Student: The target is a cold-shock protein: MANGTVKFFNQDKGFGFITPDDGGQDVFVHVSAVQGSTPLRDGQKVSYDLGQDRKTGKSKAENVRAI

The starting nanobody is: QVQLVESGGGLVQPGGSLRLSCAASGSFSEYADHGWYRQAPGKQRELVAHISSLGIIKYADSVKGRFTISRDNAKNTVYLQMNSLKPEDTAVYYCNEEDYSRISSPEDYKKYEGSWGQGTQVTVSS

Predicted starting complex, target first:
Amino acid sequence: MANGTVKFFNQDKGFGFITPDDGGQDVFVHVSAVQGSTPLRDGQKVSYDLGQDRKTGKSKAENVRAI
Amino acid sequence: QVQLVESGGGLVQPGGSLRLSCAASGSFSEYADHGWYRQAPGKQRELVAHISSLGIIKYADSVKGRFTISRDNAKNTVYLQMNSLKPEDTAVYYCNEEDYSRISSPEDYKKYEGSWGQGTQVTVSS
């Protein structure tokens, strides 16, 4: 349950990063975690859940929604 | 860093088939792209086939209809099925993995090179 701003989203590769509103490290987002069918855009405000990649242990965004 | 090992190369007659395998030392990330590249003597390395993390597949024009890329995430292996081989397919074939979730900083994504195998030789000659 976090808010942030899309730092960039590469449509061709299907990934990007979110800058958290509270100033933490940027968070990886994959297109498969985005709710709805609308692509994320640079500067888009979003809500998301903070999750973890089970294989690598790195943080990732889940249930990402435009707000 | 994931290590990649290619296998399945060899000597084959024109019109023959080979199946290349690229096994990873660790689990494939669901966010990784994979590709096969080749380099013939005196030529630059060129893309042969690419499969994205979303399963989108692209081929070089010279191999369309003859080569098929596939990926088995349970076995952490990428394959290249090579049919109707021609002498001009003779090259060292390299496997590549790009896992963008491994990038430490979003600004460094332009410099990200991924992981490369050491290559497997394919020779098509009568």

All structures and binding outcomes here are computed predictions, not measurements. What happens with S53Q, Y100Q and E107S?

Tutor: This mutant is predicted to weaken binding. In the starting binder, Ser53 hydrogen-bonds to target His30, Tyr100 rests against target Lys13 and Phe15, and Glu107 forms a salt bridge with target Lys7. The mutant cannot be placed reliably, and no single substitution can be blamed.

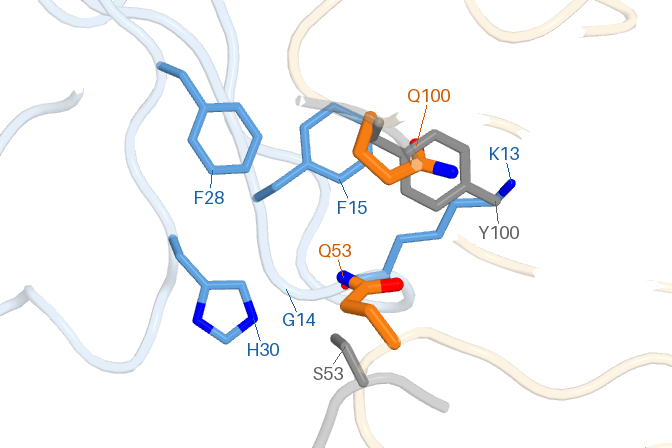
Y100Q and S53Q, with old side chains gray, new ones orange, and target residues including Lys13, Phe15 and His30 blue. Dashes in these pictures mark polar contacts in a single prediction; the discussion ignores those that don't recur across predictions.

Student: What about Y31T, Y100I and Y109H?

Tutor: The modelled interface deteriorates, leaving no dependable pose. All three tyrosines lie against target rings: Tyr31 on Phe28 and His30, Tyr100 on Phe15, and Tyr109 on Phe8 and Phe15. Smaller side chains probably cover this aromatic surface less well.

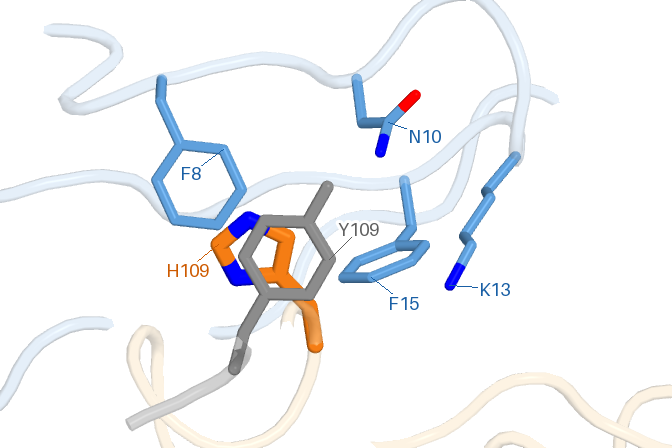
Y109H beside target Phe8, Asn10, Lys13 and Phe15.

Student: And Y31T with I103Y and P106F?

Tutor: Predicted binding weakens. Binder Ile103 only grazes target Phe17, while Pro106 nestles among target Lys7, Phe8, Phe17 and Asp26. Larger rings may crowd that spot, but the mutant's placement is uncertain, and it also loses the Tyr31 ring.

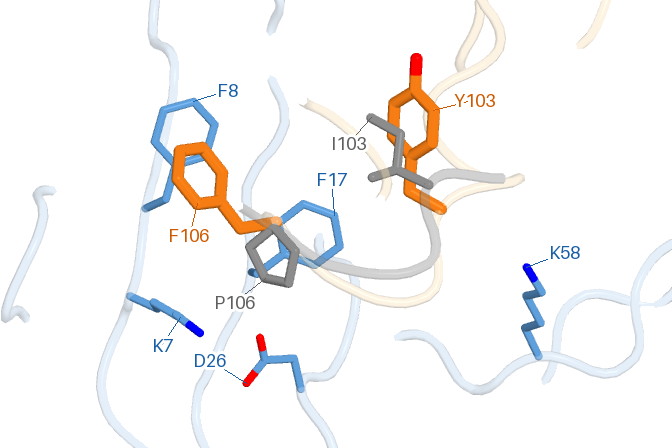
P106F and I103Y near target Lys7, Phe8, Phe17 and Asp26.

Student: What does Y100D do alone?

Tutor: It is predicted to weaken binding, and no clear pose emerges. Aspartate might seem a good partner for target Lys13, but tyrosine already hydrogen-bonds to that lysine while packing against it and target Phe15. Charge apparently cannot replace the ring.

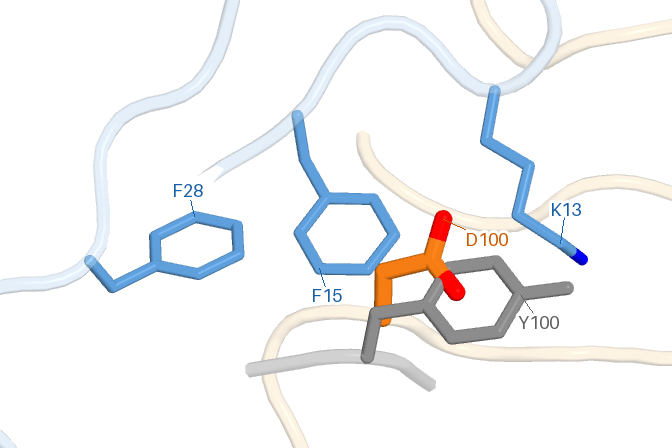
Y100D with target Lys13, Phe15 and Phe28.

Student: How do E98L, S101L and R102M fare?

Tutor: The modelled interface improves, making this the parent for subsequent mutants. Leu101 keeps serine's contact with target Phe28 and also reaches target Asp53 and Lys58. Met102 packs against that lysine, where arginine made a backbone hydrogen bond. Leu98 makes no lasting contact, whereas glutamate brushed target Lys13. Binder Ile103 also gains target Phe15, while Pro106 loses target Phe8. Added nonpolar packing may explain the gain, though no substitution is isolated.

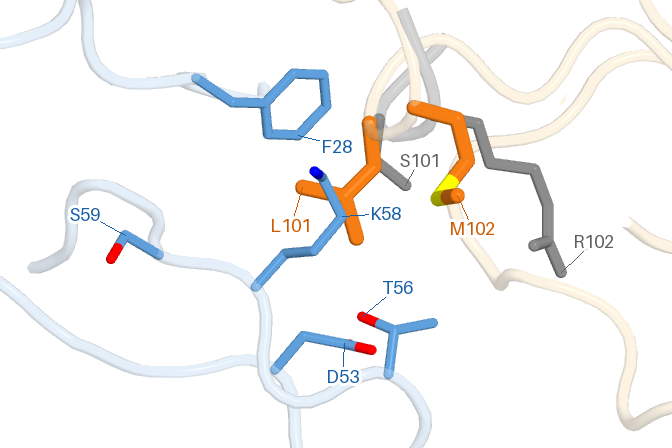
S101L and R102M beside target Phe28, Asp53 and Lys58.

Student: What about E30P, S53L and E107L on that parent?

Tutor: Binding is expected to weaken. The mutant has no reliable pose, but leucines can supply neither Ser53's hydrogen bond to target His30 nor Glu107's salt bridge to target Lys7. Those losses may outweigh any relief from removing Glu30 and Glu107 near the target's like-charged Asp53 and Asp26.

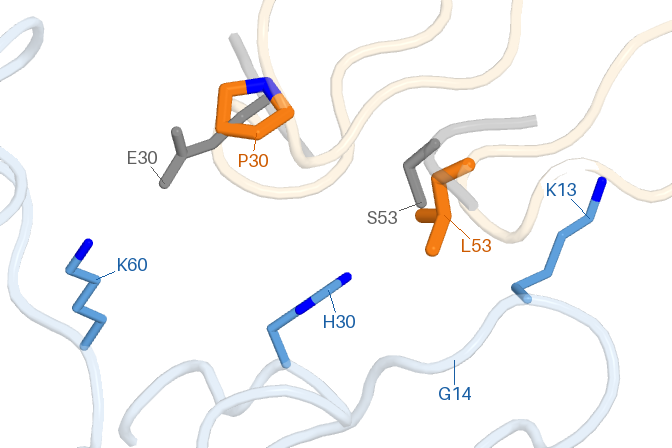
S53L and E30P with target Lys13, His30 and Lys60.

Student: And D33W, P106F and Y109E?

Tutor: The modelled interface deteriorates sharply, with no settled arrangement. In the parent, Asp33 hardly reaches target Lys13, Pro106 sits on target Phe17, and Tyr109 covers target Phe8 and Phe15 while hydrogen-bonding to Asn10. Glutamate probably suits those rings poorly, although all three substitutions could contribute.

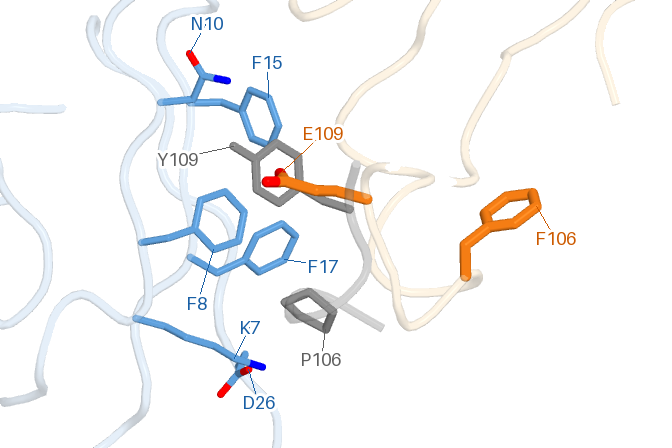
Y109E and P106F near target Phe8, Asn10, Phe15 and Phe17.

Student: What comes of Y100M, L101N and P106F?

Tutor: They are predicted to weaken binding greatly. Methionine lacks the ring and hydroxyl that Tyr100 offers target Phe15 and Lys13, asparagine puts a polar group where Leu101 meets target Phe28, and phenylalanine adds bulk by target Phe17. Without a trustworthy pose, these remain possible causes.

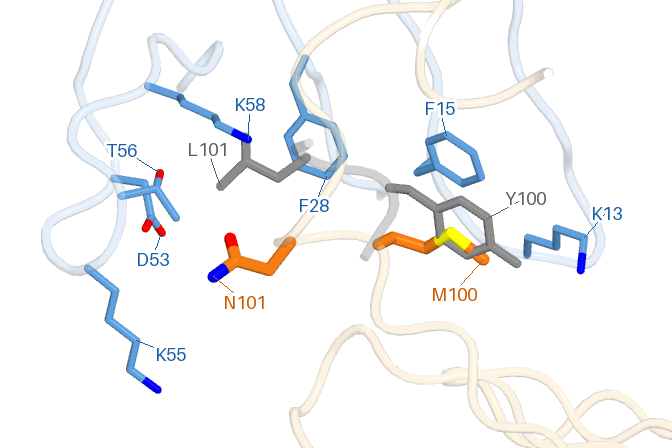
L101N and Y100M with target Lys13, Phe15, Phe28 and Lys58.

Student: How about I103L?

Tutor: Predicted binding is essentially unchanged. Leucine lies against target Phe15 and Phe17 just as isoleucine does, suggesting that either branched hydrophobic shape fits. Added contacts elsewhere with target Lys7 and Lys13 bring no clear benefit, and the parent keeps Ile103.

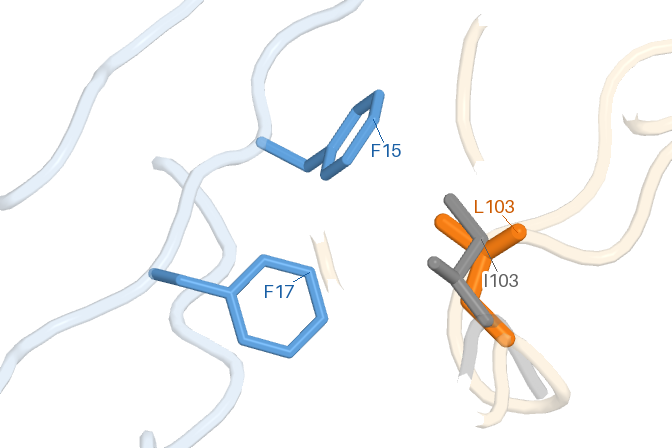
I103L beside target Phe15 and Phe17.

Student: And the binder's F28L?

Tutor: It is predicted to strengthen binding and is carried forward. This CDR1 phenylalanine makes a backbone hydrogen bond to target Lys55, whereas leucine merely skims that residue. The contacts do not explain the gain.

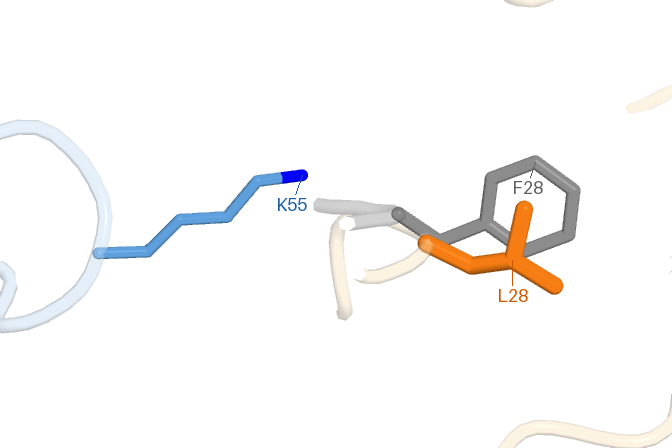
F28L beside target Lys55.

Student: What does S53N do?

Tutor: The modelled interface improves greatly, and Asn53 joins the parent. This CDR2 residue keeps the hydrogen bond to target His30 and adds one to the backbone of target Lys13. Its amide, longer than serine's side chain, seems able to bridge the two. Binder Tyr100 also gains target Phe28, and Glu30 no longer sits close to target Asp53.

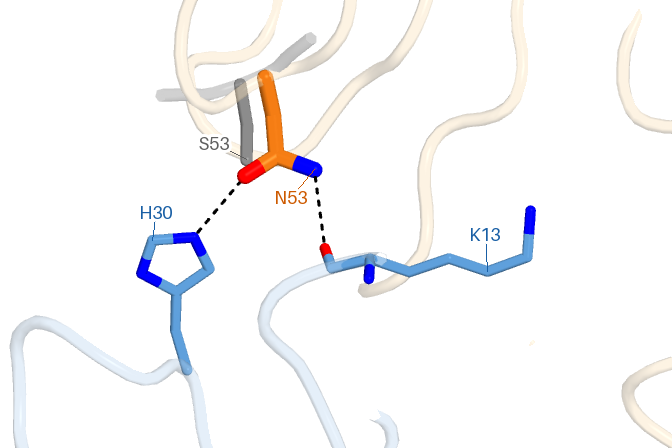
S53N with target Lys13 and His30.

Student: And next door, L54Q?

Tutor: Computed binding stays about level, so Leu54 remains. Leucine lightly brushes the target from Gln11 to Gly14, plus His30 and Val31, while glutamine settles against Val31. This position appears peripheral.

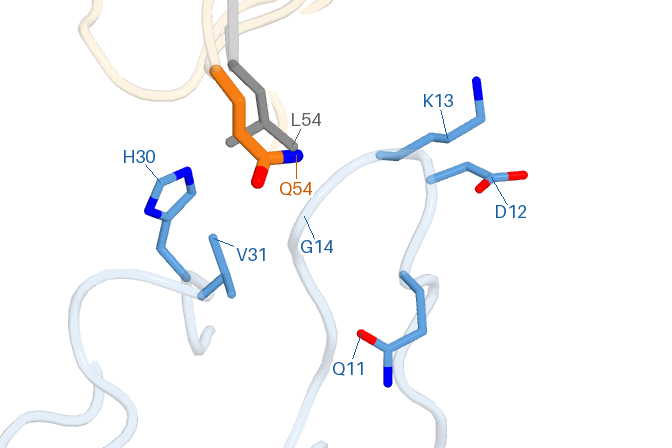
L54Q near target Gln11 to Gly14, His30 and Val31.

Student: What about S27Y, I103W and P106H?

Tutor: Predicted binding weakens markedly. Tyr27 keeps serine's contact with target Lys55, adding a backbone hydrogen bond there and packing against target Arg54. However, Trp103 loses target Phe15, and His106 meets target Lys7 and Phe8 instead of Phe17 and Asp26. Gains at the edge may not repay disturbed packing on the aromatic surface.

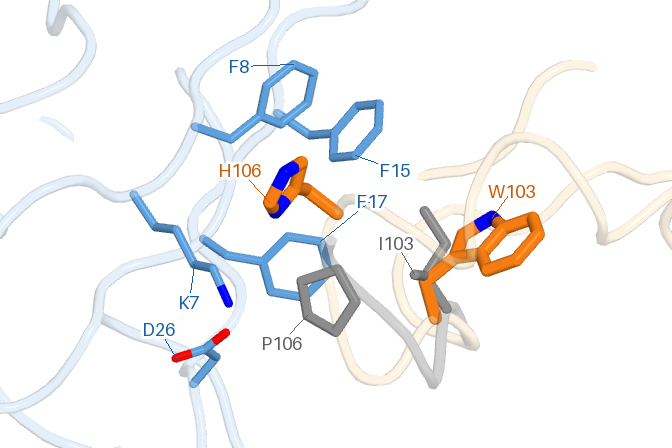
P106H and I103W with target Lys7, Phe8, Phe15 and Phe17.

Student: How does P106R fare?

Tutor: The modelled interface deteriorates severely. Proline fits against target Phe17 and Asp26, but arginine finds no stable partner, even with that aspartate nearby. Binder Tyr100 loses its hydrogen bond to target Lys13 and its contact with target Phe28, although binder Asp33 gains a salt bridge to Lys13. Proline's rigidity may help hold CDR3 in shape.

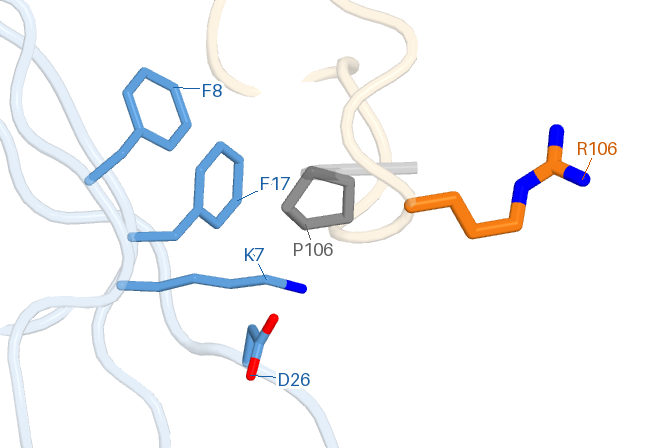
P106R near target Lys7, Phe8, Phe17 and Asp26.

Student: And Y31D, I103V and Y109D?

Tutor: These are predicted to weaken binding substantially, and the binder sits differently. Asp31 gives up tyrosine's contacts with target Phe28, His30 and Lys60, only grazing Lys55 and Thr56. Val103 adds target Phe28 and Lys58, while Asp109 loses target Phe15 but bonds to Asn10 and Lys13. The new contacts apparently cannot make up for the lost rings.

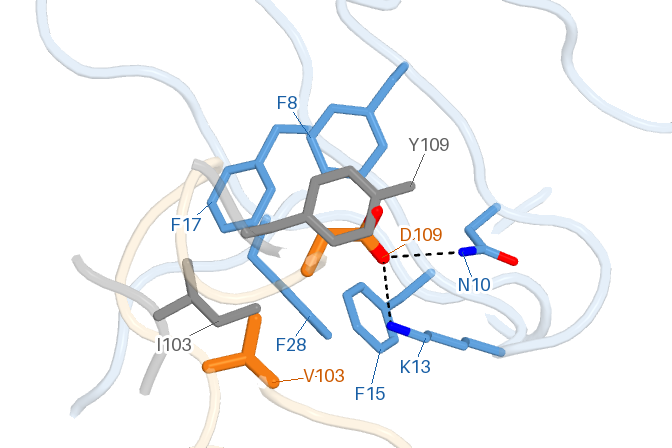
Y109D and I103V with target Phe8, Asn10, Lys13, Phe15 and Phe17.

Student: What about Y31D by itself?

Tutor: Expected binding weakens sharply, with no convincing pose. Tyr31 packs against target Phe28, His30 and Lys60 and hydrogen-bonds to that lysine. Aspartate could complement the lysine's charge but is probably too short and polar to cover the patch.

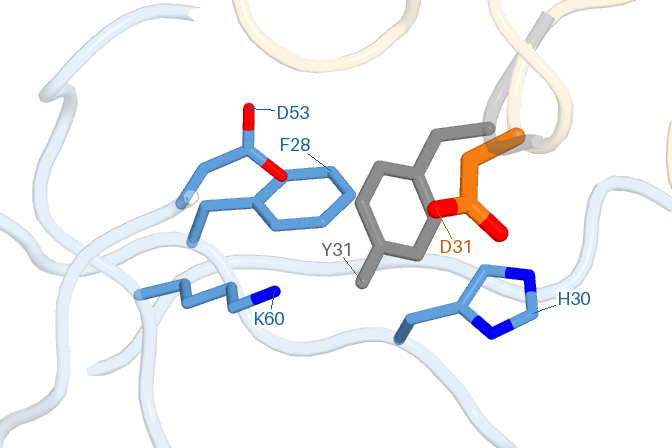
Y31D laid onto the parent's pose, with target Phe28, His30, Asp53 and Lys60.

Student: And Y31V?

Tutor: The modelled interface deteriorates greatly here too. Valine still touches target Phe28 and His30 but loses both packing and hydrogen bonding with Lys60, and binder Ile103 slips off target Phe17. Hydrophobicity alone seems insufficient without tyrosine's reach.

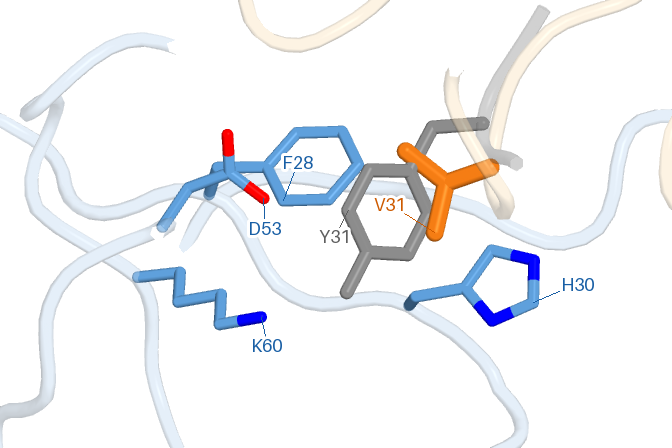
Y31V beside target Phe28, His30, Asp53 and Lys60.

Student: What happens with L28E, Y31D and P106F?

Tutor: Binding is predicted to weaken steeply, and the mutant's position is unresolved. Binder Leu28 scarcely contacts target Lys55, but Tyr31 and Pro106 lie on target Phe28 and Phe17, respectively. Y31D alone causes a large predicted loss, so the others' contributions are unclear.

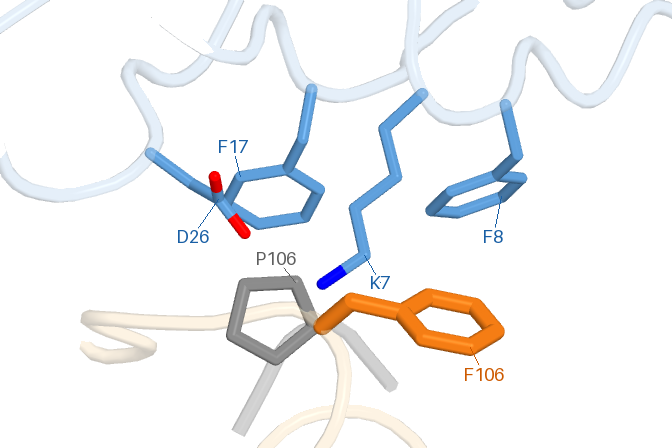
P106F with target Lys7, Phe8, Phe17 and Asp26.

Student: Which design is best overall?

Tutor: The one carrying F28L, S53N, E98L, S101L and R102M, predicted to bind far better than the start: QVQLVESGGGLVQPGGSLRLSCAASGSLSEYADHGWYRQAPGKQRELVAHISNLGIIKYADSVKGRFTISRDNAKNTVYLQMNSLKPEDTAVYYCNELDYLMISSPEDYKKYEGSWGQGTQVTVSS

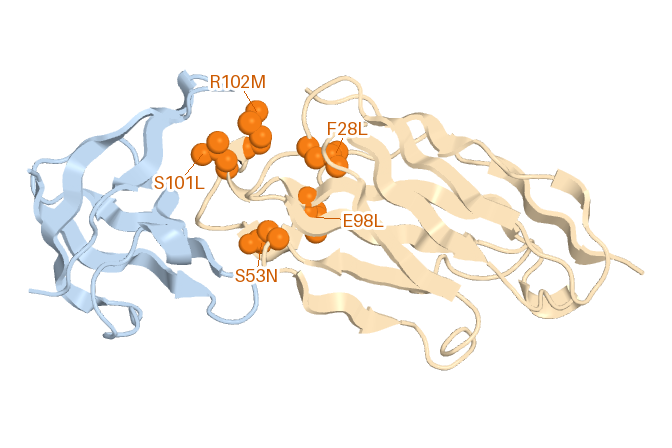
The whole final complex, with the target pale blue, the binder pale orange and the substituted side chains as orange spheres.

Student: So what does this target want from a binder?

Tutor: The predictions favor covering its exposed phenylalanines while hydrogen-bonding to their polar neighbours. That means tyrosines at binder positions 31, against target Phe28, His30 and Lys60, and 100, against target Lys13, Phe15 and Phe28. Tyr109 covers target Phe8 and Phe15, though it is never changed alone. Asparagine at binder position 53 links target His30 to the Lys13 backbone, and compact Pro106 suits target Phe17.

They also favor medium-sized hydrophobic side chains in CDR3: isoleucine or leucine at 103, and Leu101 and Met102, which are supported only as a group with Leu98. Leucine is preferred at binder position 28 for unclear reasons. They argue against shrinking the tyrosines, swapping them for acids just because target lysines are nearby, or putting a bulky side chain in place of Pro106.